# Mutating a minibinder against cyclic pyranopterin monophosphate synthase

The target is a bacterial cyclic pyranopterin monophosphate synthase.

Target sequence: MSQFSHLTEKGELHMVDVSEKLDTERVAIAKAEVIFPEEIYPQIISQDIPKGDFLACAKVAGILAAKKTPELIPLCHPLPITKIDIEFKFIPEKFAIEVTGKVKTVAKTGVEMEALIATSIAALTIYDMCKSLHKGIKITDIRLIYKSGGKSGELILEEKV

Starting binder sequence: MSNDDNAEKGAELLNEFNEKLAKMTIEEAVRFLVKFAKKHGAPEEVYKVIEKVGGIPIEPFRKE

The predicted pose of the binder on its target:
Amino acid sequence: MSQFSHLTEKGELHMVDVSEKLDTERVAIAKAEVIFPEEIYPQIISQDIPKGDFLACAKVAGILAAKKTPELIPLCHPLPITKIDIEFKFIPEKFAIEVTGKVKTVAKTGVEMEALIATSIAALTIYDMCKSLHKGIKITDIRLIYKSGGKSGELILEEKV
Amino acid sequence: MSNDDNAEKGAELLNEFNEKLAKMTIEEAVRFLVKFAKKHGAPEEVYKVIEKVGGIPIEPFRKE
């Protein structure tokens, strides 16, 4: 089978398949929001809930989920992840916690799915630990906000912080 | 009650290990997180999350 170089009489820059690419640093950042009903948000800000360590639990869950991404997303390869950051920001104006997942690797493919999985599972863990307070908790706005490295170069969809 | 302090500080203390945890295997990460939780007096819910998401029995690591 000929390589995709057969496809490039149009003067395209890339002729090399993934097997010939060099490892590069790749970063992806995803965000999500956990939105609480107003009446329970004071308990969330004070972190006065029966199960206590919901942010620590969410961070642990997100980190482990990022590592398990190849098991969860059928077309993802195992990657040598070099950094996993999961951060939380209270947004009182929205009665929310913003979850941010940042993943780094040095590899031939990106870590968008790792960042999205880490962020999503962290948000779900917050939901699970707080759900006894109110059924109206929402998870919303799970999205990629940044990636760098690879064929597309740098993609900035939102301010990172 | 130290739960409020532990929850926020536990997540912040883990930030120091973002690179180390990323480079570990899943079993190494689970073992590290159990040891970390034990050192910082984490409540049982943290252990349950480590075991459930990690997919590895943690009882041997809790006894270390």
């Amino acid at each position: 089978m000929s390589q995709f170089s057969h496809l490039t009489e149009k003067g395209e820059l890339h002729m090399v398949d993934v097997s010939e690419k060099l490892d590069t640093e790749r970063v992806a950042i995803a965000k999500a929001e956990v939105i609480f009903p107003e009446e329970i948000y004071p308990q969330i800000i004070s972190q006065d809930i029966p199960k206590g360590d919901f942010l620590a639990c969410a961070k642990v869950a997100g980190i482990l989920a990022a590592k398990k991404t190849p098991e969860l997303i059928p077309l993802c390869h195992p990657l040598p992840i070099t950094k996993i950051d999961i951060e939380f920001k209270f947004i009182p104006e929205k009665f929310a916690i913003e979850v941010t997942g940042k993943v780094k690797t040095v590899a031939k493919t990106g870590v968008e799915m790792e960042a999205l999985i880490a962020t999503s599972i962290a948000a779900l863990t917050i939901y699970d630990m707080c759900k006894s307070l109110h059924k109206g908790i929402k998870i919303t706005d799970i999205r990629l906000i940044y990636k760098s490295g690879g064929k597309s170069g740098e993609l900035i969809l939102e301010e990172k912080v | 009650m130290s739960n409020d302090d532990n929850a926020e500080k536990g997540a912040e203390l883990l930030n120091e290990f973002n690179e180390k945890l990323a480079k570990m295997t899943i079993e190494e990460a689970v073992r590290f997180l159990v040891k970390f939780a034990k050192k910082h007096g984490a409540p049982e819910e943290v252990y349950k999350v480590i075991e459930k998401v990690g997919g590895i029995p943690i009882e041997p690591f809790r006894k270390e």

Every structure and binding effect described here is a computed prediction, and none has been measured.

## The binder's N-terminal loop and first two helices

Is binding impaired by Glu8Phe in the binder? Not at all; it is predicted to be greatly enhanced. Glu8, in the N-terminal loop, only grazes the target's Gln47, and the phenylalanine makes no lasting target contact. Elsewhere, binder Asn18 gains a backbone hydrogen bond with target Ile84, while binder Pro43 leaves target Asp53. These shifts do not readily explain so large a gain. This design becomes the template, the best so far, on which further mutations are made until another beats it.

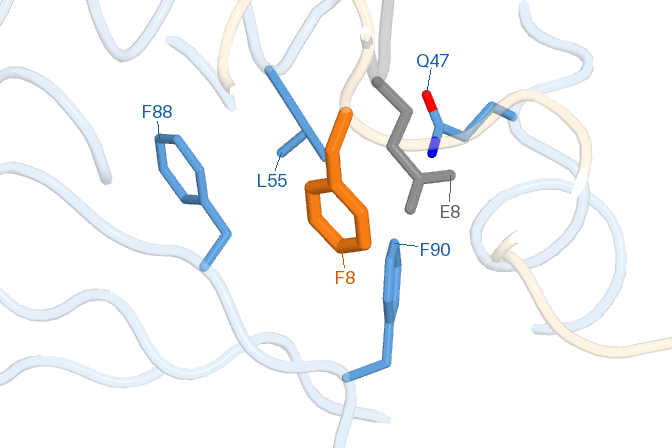
Glu8Phe with target Gln47, Leu55, Phe88 and Phe90, showing the old side chain in gray, the new one in orange and the target's residues in blue. Only one of the repeated predictions is pictured each time, with dashes for its possible hydrogen bonds; the text follows the consensus of the predictions, so the two can differ.

Does the Ile26Gln/Val30Phe design bind more tightly than the template? No, it is predicted to bind far less tightly. In the template's helix 2, Ile26 rests against the target's Lys67 and Lys68, and Val30 brushes its Leu64. The double mutant has no reliable bound structure. Glutamine may be a poor partner for the lysines' hydrocarbon stems, or phenylalanine may be too bulky, but the two effects cannot be separated.

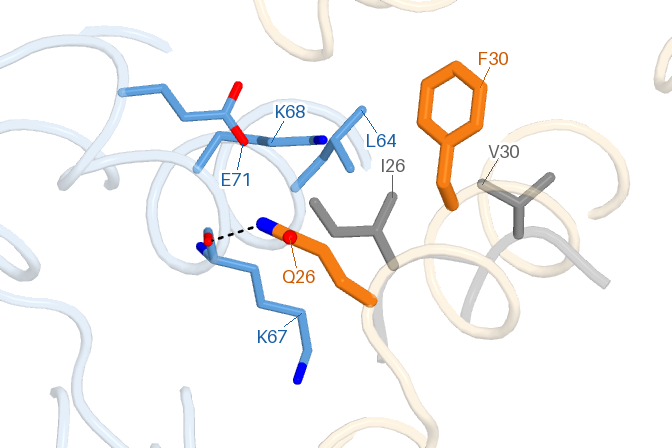
Ile26Gln/Val30Phe with target Leu64, Lys67, Lys68 and Glu71.

Does the Leu14Val design hold on to the target more tightly? Seemingly not; its modelled grip loosens sharply. Leu14, in helix 1, lies against target Lys59, and so does valine, but a turn away binder Asn18 loses contact with target Lys83 and Ile84. Valine is shorter and less comfortable in a helix, which may change how helix 1 sits.

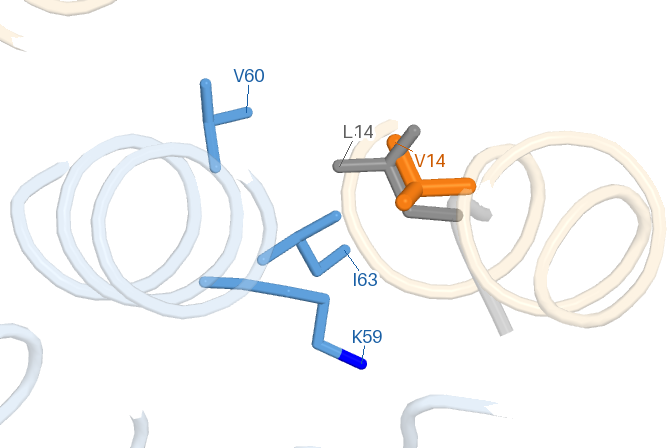
Leu14Val with target Lys59, Val60 and Ile63.

Is the Leu14Met design a stronger or weaker binder than the template? Much weaker, the prediction says. Methionine also keeps the contact with target Lys59, and the only loss is the backbone hydrogen bond between binder Asn18 and target Ile84, which seems too little to explain the drop. Since methionine suits helices well, the simplest inference covering both replacements is that leucine's particular shape matters. Leu14 stays.

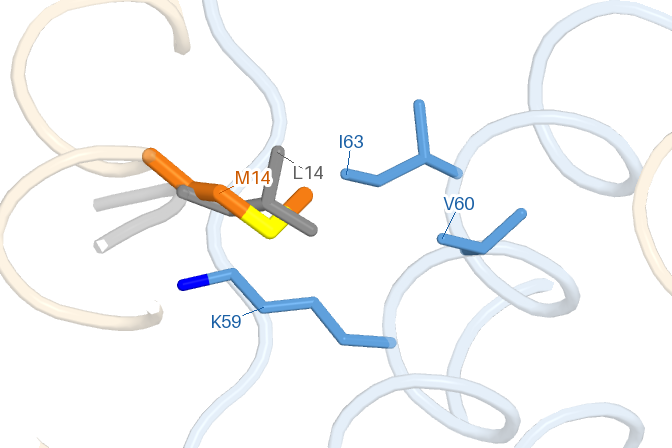
Leu14Met with target Lys59, Val60 and Ile63.

## The target's helical face and neighboring strand

Briefly, what does Thr25Ser/Val46Met do to binding? It is predicted to improve it. Position 25, in a binder loop, makes no persistent target contact as either residue. In helix 3, Val46 touches only target Cys57, whereas methionine also reaches Ala56 and Val60, and binder Val49 gives up its own contact with Val60. A long, flexible side chain covering more of this nonpolar patch is a plausible cause, though the serine may contribute. Both mutations join Phe8 in the new template.

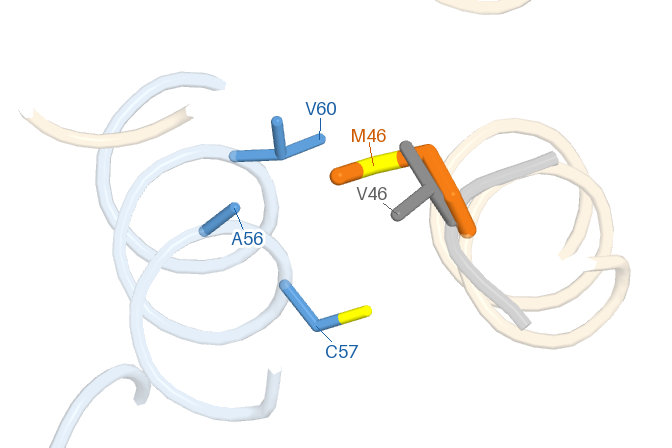
Val46Met with target Ala56, Cys57 and Val60.

Would Ile26Tyr hurt how this binder sticks to the target? Yes, it is predicted to hurt badly. Tyrosine keeps isoleucine's contacts with target Lys67 and Lys68 and even adds Leu64, so lost contacts are not the explanation. Perhaps the site suits a compact aliphatic group better than a broad ring with a polar tip.

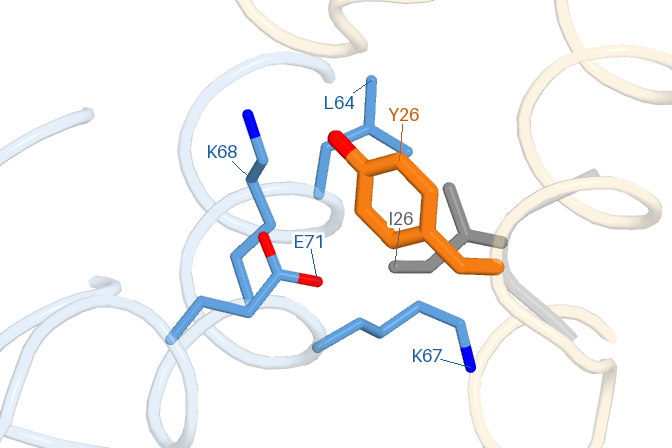
Ile26Tyr with target Leu64, Lys67, Lys68 and Glu71.

Is binding impaired by Asn15Asp/Asn18Pro? No, it is predicted to be preserved. In helix 1, Asp15 turns a hydrogen bond with target Lys59 into a salt bridge. Pro18 keeps the contact with target Lys83 and the backbone bond with Ile84, but no longer packs against Ile84 or engages Asp85. Binder Ala11 gains a backbone hydrogen bond to target Lys59, and binder Val49 regains target Val60. Gains and losses may cancel, and neither mutation is kept.

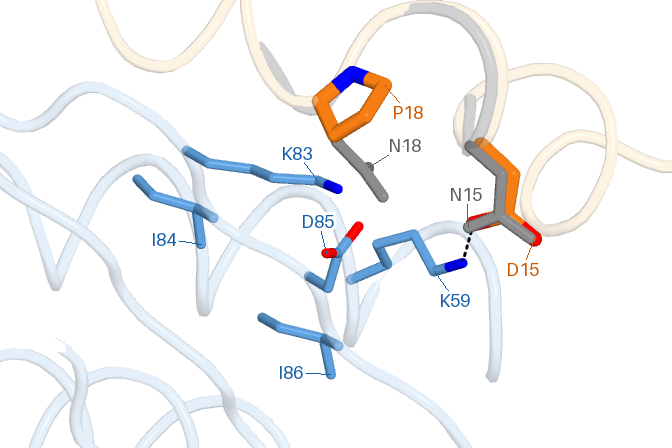
Asn15Asp/Asn18Pro with target Lys59, Lys83, Ile84, Asp85 and Ile86.

Does the Met46Gln/Val49Ala design bind more tightly than the template? No, its computed binding is far weaker. Between them, these helix 3 residues cover target Ala56, Cys57, Val60 and Ala61, and the mutant cannot be placed on the target with any certainty. Making one side chain polar while trimming the other probably strips this patch of its hydrophobic cover, though neither mutation can be blamed alone.

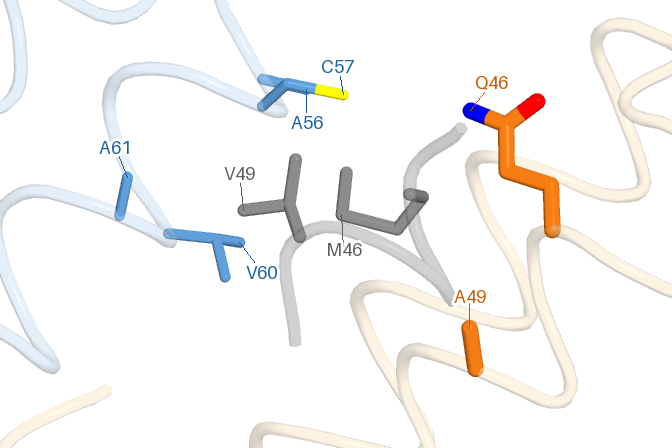
Met46Gln/Val49Ala laid onto the template's pose, with target Ala56, Cys57, Val60 and Ala61.

Does the Ile26Ala/Val53Met design hold on more tightly? Seemingly not; its predicted grip loosens. Ala26 no longer reaches target Lys67 and Lys68. In helix 3, Met53 keeps valine's contacts with target Ala61 and Leu64 and adds Ala65, but loses the backbone hydrogen bond to Lys68. Both mutations take something from that lysine, so either could be responsible.

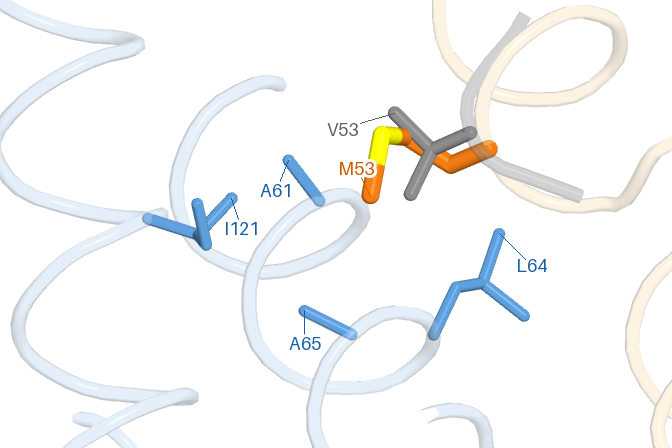
Val53Met with target Ala61, Leu64, Ala65 and Ile121.

Is the Met46Phe design a stronger or weaker binder? Neither; it is predicted to be about on par with the template. The ring covers target Ala56, Cys57 and Val60 just as methionine does, while binder Ala29 slips away from target Lys67. The patch appears to accept large hydrophobic side chains of quite different shapes. The template keeps Met46.

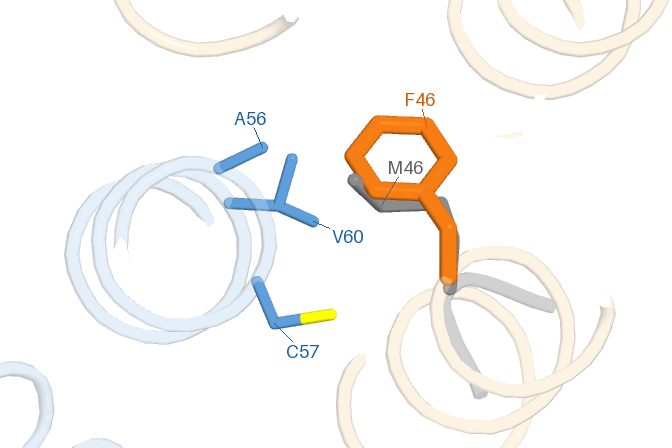
Met46Phe with target Ala56, Cys57 and Val60.

In short, how does Asn18Ile affect binding? It impairs it, according to the prediction. Isoleucine still touches target Lys83 and Asp85, but loses the hydrogen bond to Asp85 and all contact with Ile84. Binder Leu21 also comes off target Ile63. A side chain that branches next to the backbone may sit awkwardly here and disturb its neighbors.

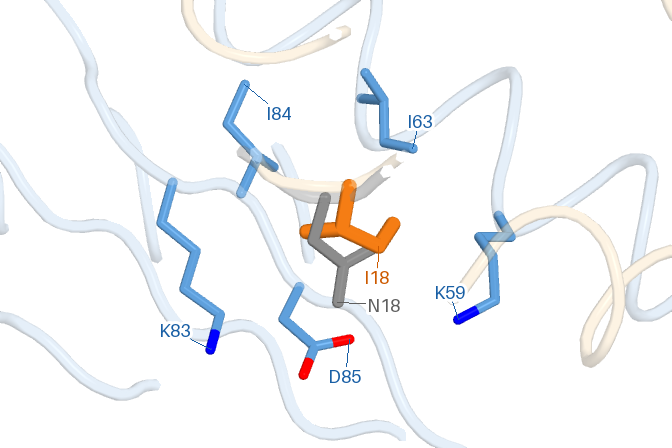
Asn18Ile with target Lys59, Ile63, Lys83, Ile84 and Asp85.

## Around the target's Lys67

Would Ala29Glu hurt how the binder sticks? Yes, it is expected to hurt a great deal. Ala29, in helix 2, sits against target Lys67, and with glutamate no convincing complex emerges. An acid beside a lysine might suggest a salt bridge, but there is probably too little room here for a long, charged side chain.

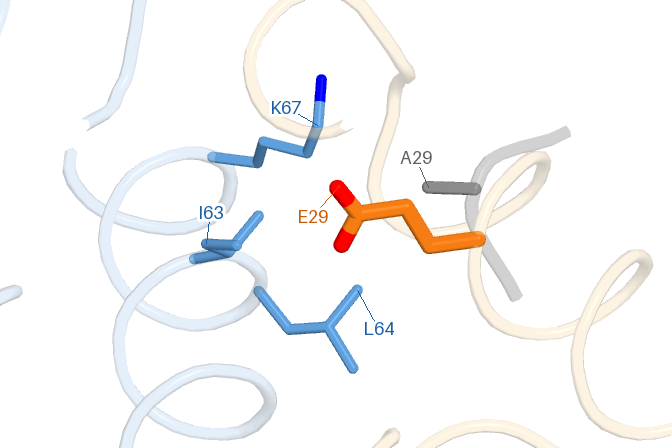
Ala29Glu laid onto the template's pose, with target Ile63, Leu64 and Lys67.

Is binding impaired by Ala22Lys? Yes, severely so in the prediction. Near the end of helix 1, Ala22 nestles against target Ile81, Thr82, Lys83 and Ile84, while its backbone hydrogen-bonds to Lys67. The mutant has no dependable binding position. Lysine likely overfills this spot, and it would bring positive charge close to two target lysines.

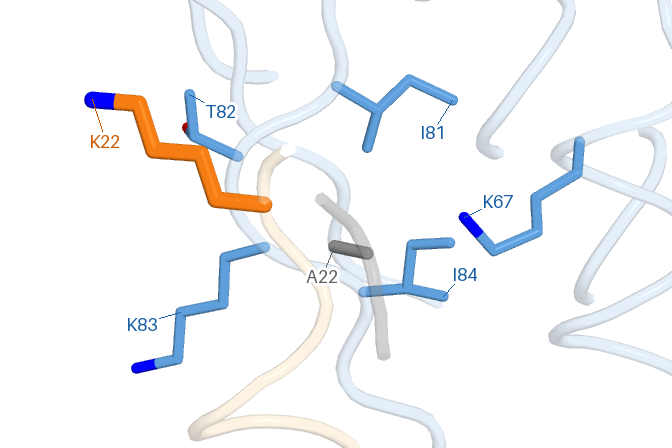
Ala22Lys laid onto the template's pose, with target Lys67 and Ile81 through Ile84.

## Helix 1 and its flanking loops

Does the Ala11Gly/Met24Ala design bind more tightly than the template? No, less tightly, as modelled. Glycine loses the contact with target Leu55 and instead makes a backbone hydrogen bond to Lys59. Loop position 24 keeps its backbone bond to target Lys67. Backbone bonds from binder Gly10 to target Asp53 and from binder Asn18 to target Ile84 disappear. A second consecutive glycine may loosen helix 1, although losing methionine could also matter.

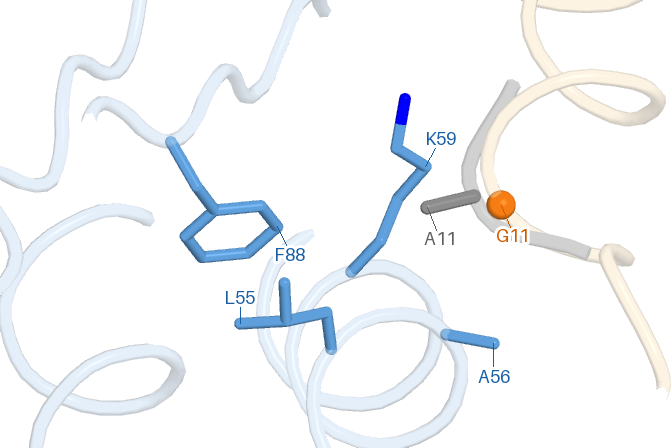
Ala11Gly with target Leu55, Ala56, Lys59 and Phe88.

Does the Asn18Ala design hold on more tightly? Seemingly not; its computed grip stays similar. Alanine retains only the contact with target Lys83, giving up Ile84 and Asp85, while binder Ala11 gains a backbone hydrogen bond to target Lys59. Asn18's hydrogen bonds therefore look dispensable, and their loss is unlikely to explain the earlier drops by itself. With no gain, the template keeps Asn18.

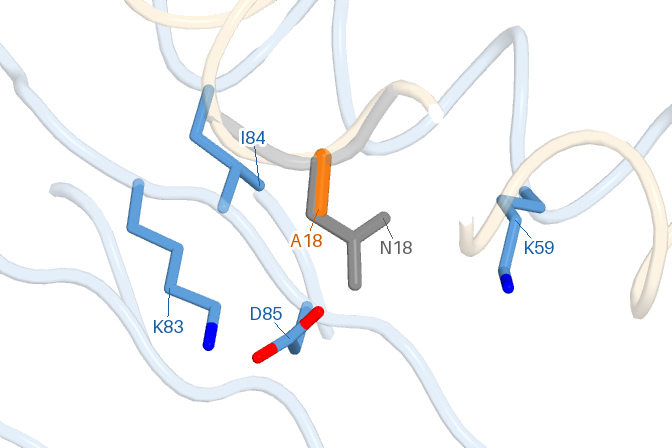
Asn18Ala with target Lys59, Lys83, Ile84 and Asp85.

Is the Leu21Phe design stronger or weaker than the template? Far weaker, by prediction. Like leucine, phenylalanine leans on target Ile63 and bonds to Lys67 through its backbone, but binder Lys23 loses touch with target Thr82. That small change hardly accounts for the result. The larger ring may nudge the end of helix 1 or strain the binder's own packing.

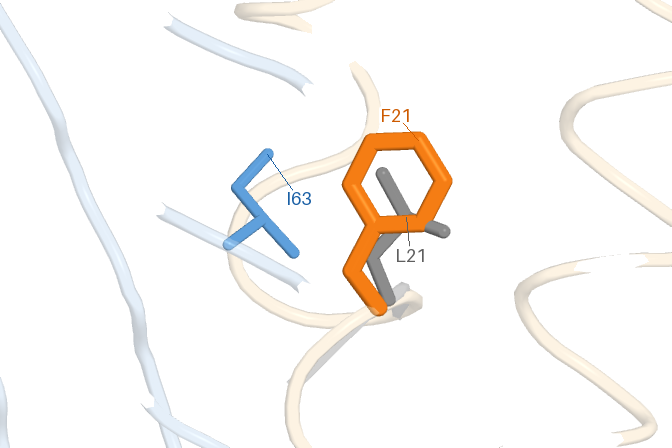
Leu21Phe with target Ile63.

Briefly, what does Phe8Tyr/Ala22Thr do to binding? It is predicted to impair it heavily. Tyr8 just skims target Gln47, where Phe8 has no regular partner. Thr22 keeps most of alanine's contacts and trades packing against target Ile84 for a hydrogen bond to its backbone, while binder Asn18 pulls away from target Lys83 and Ile84. Threonine may wedge the helix off the strand, which would fit the Ala22Lys result, but the tyrosine could share the blame.

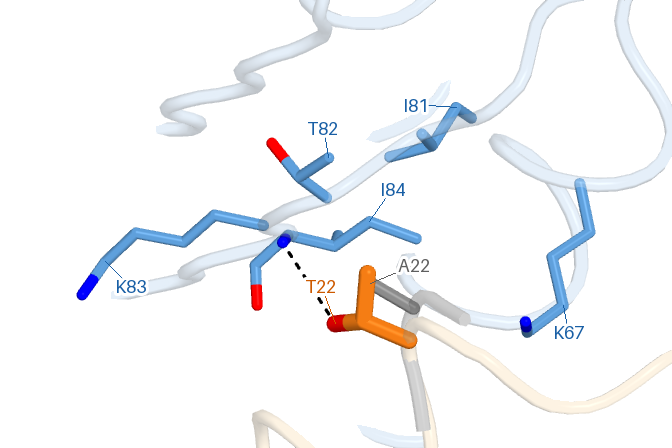
Ala22Thr with target Lys67 and Ile81 through Ile84.

Would Asn6Gln hurt how the binder sticks? No, the prediction shows no real effect. Asn6, in the N-terminal loop, makes glancing contact with target Gln47, and glutamine finds no stable partner. Binder Phe8 now settles against Gln47, while binder Gly10 loses its backbone bond to target Asp53. These changes seem minor or offsetting, and the mutation is not kept.

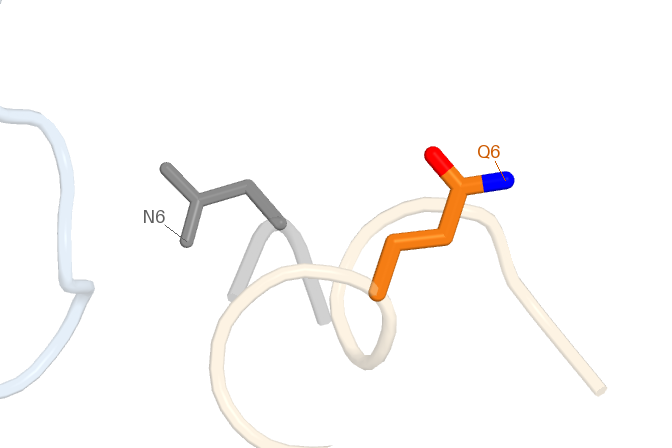
Asn6Gln with the template laid onto the new pose and no target residue near enough to draw.

## The whole interface

The best design overall is Glu8Phe/Thr25Ser/Val46Met. It is predicted to bind far better than the starting binder, and its interface is modelled with confidence.

Final binder sequence: MSNDDNAFKGAELLNEFNEKLAKMSIEEAVRFLVKFAKKHGAPEEMYKVIEKVGGIPIEPFRKE

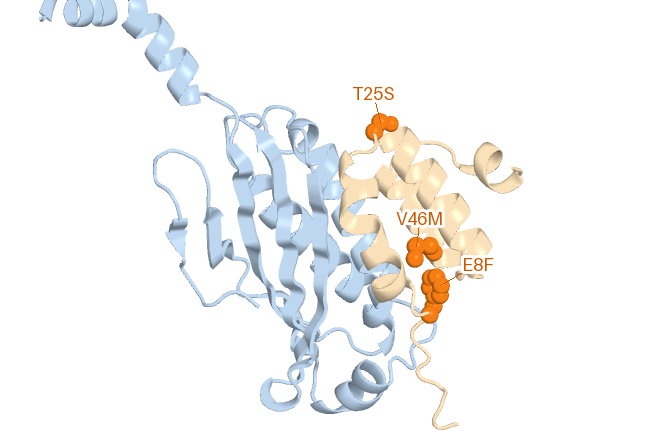
The final complex, with the target in pale blue, the binder in pale orange and the side chains changed by Glu8Phe/Thr25Ser/Val46Met as orange spheres.

The predictions favor hydrophobic cover for the target's helical face from Ala56 to Leu64, supplied by binder Leu33, Met46, Val49 and Val53. Position 46 does about equally well with methionine or phenylalanine, whereas making it polar while shrinking Val49 is strongly disfavored. Phenylalanine is also much preferred to glutamate at binder position 8, for reasons the contacts leave unclear.

Around target Lys59, Ile63 and Lys67 and the neighboring strand, the predictions favor a close aliphatic fit: leucine at binder positions 14 and 21, isoleucine at 26, and small alanines at 22 and 29. Target Lys67 takes its hydrogen bonds from the binder's backbone at positions 21, 22 and 24, and offering it a glutamate from position 29 greatly weakens predicted binding. Binder position 18 is more forgiving, accepting alanine, or proline alongside Asp15, though not isoleucine.

The changes to avoid, as modelled, are bulk or charge at binder positions 22 and 29, aromatic rings at 21 and 26, and even conservative swaps at 14. At these positions, the shape of a side chain appears to matter more than how much of the target it touches.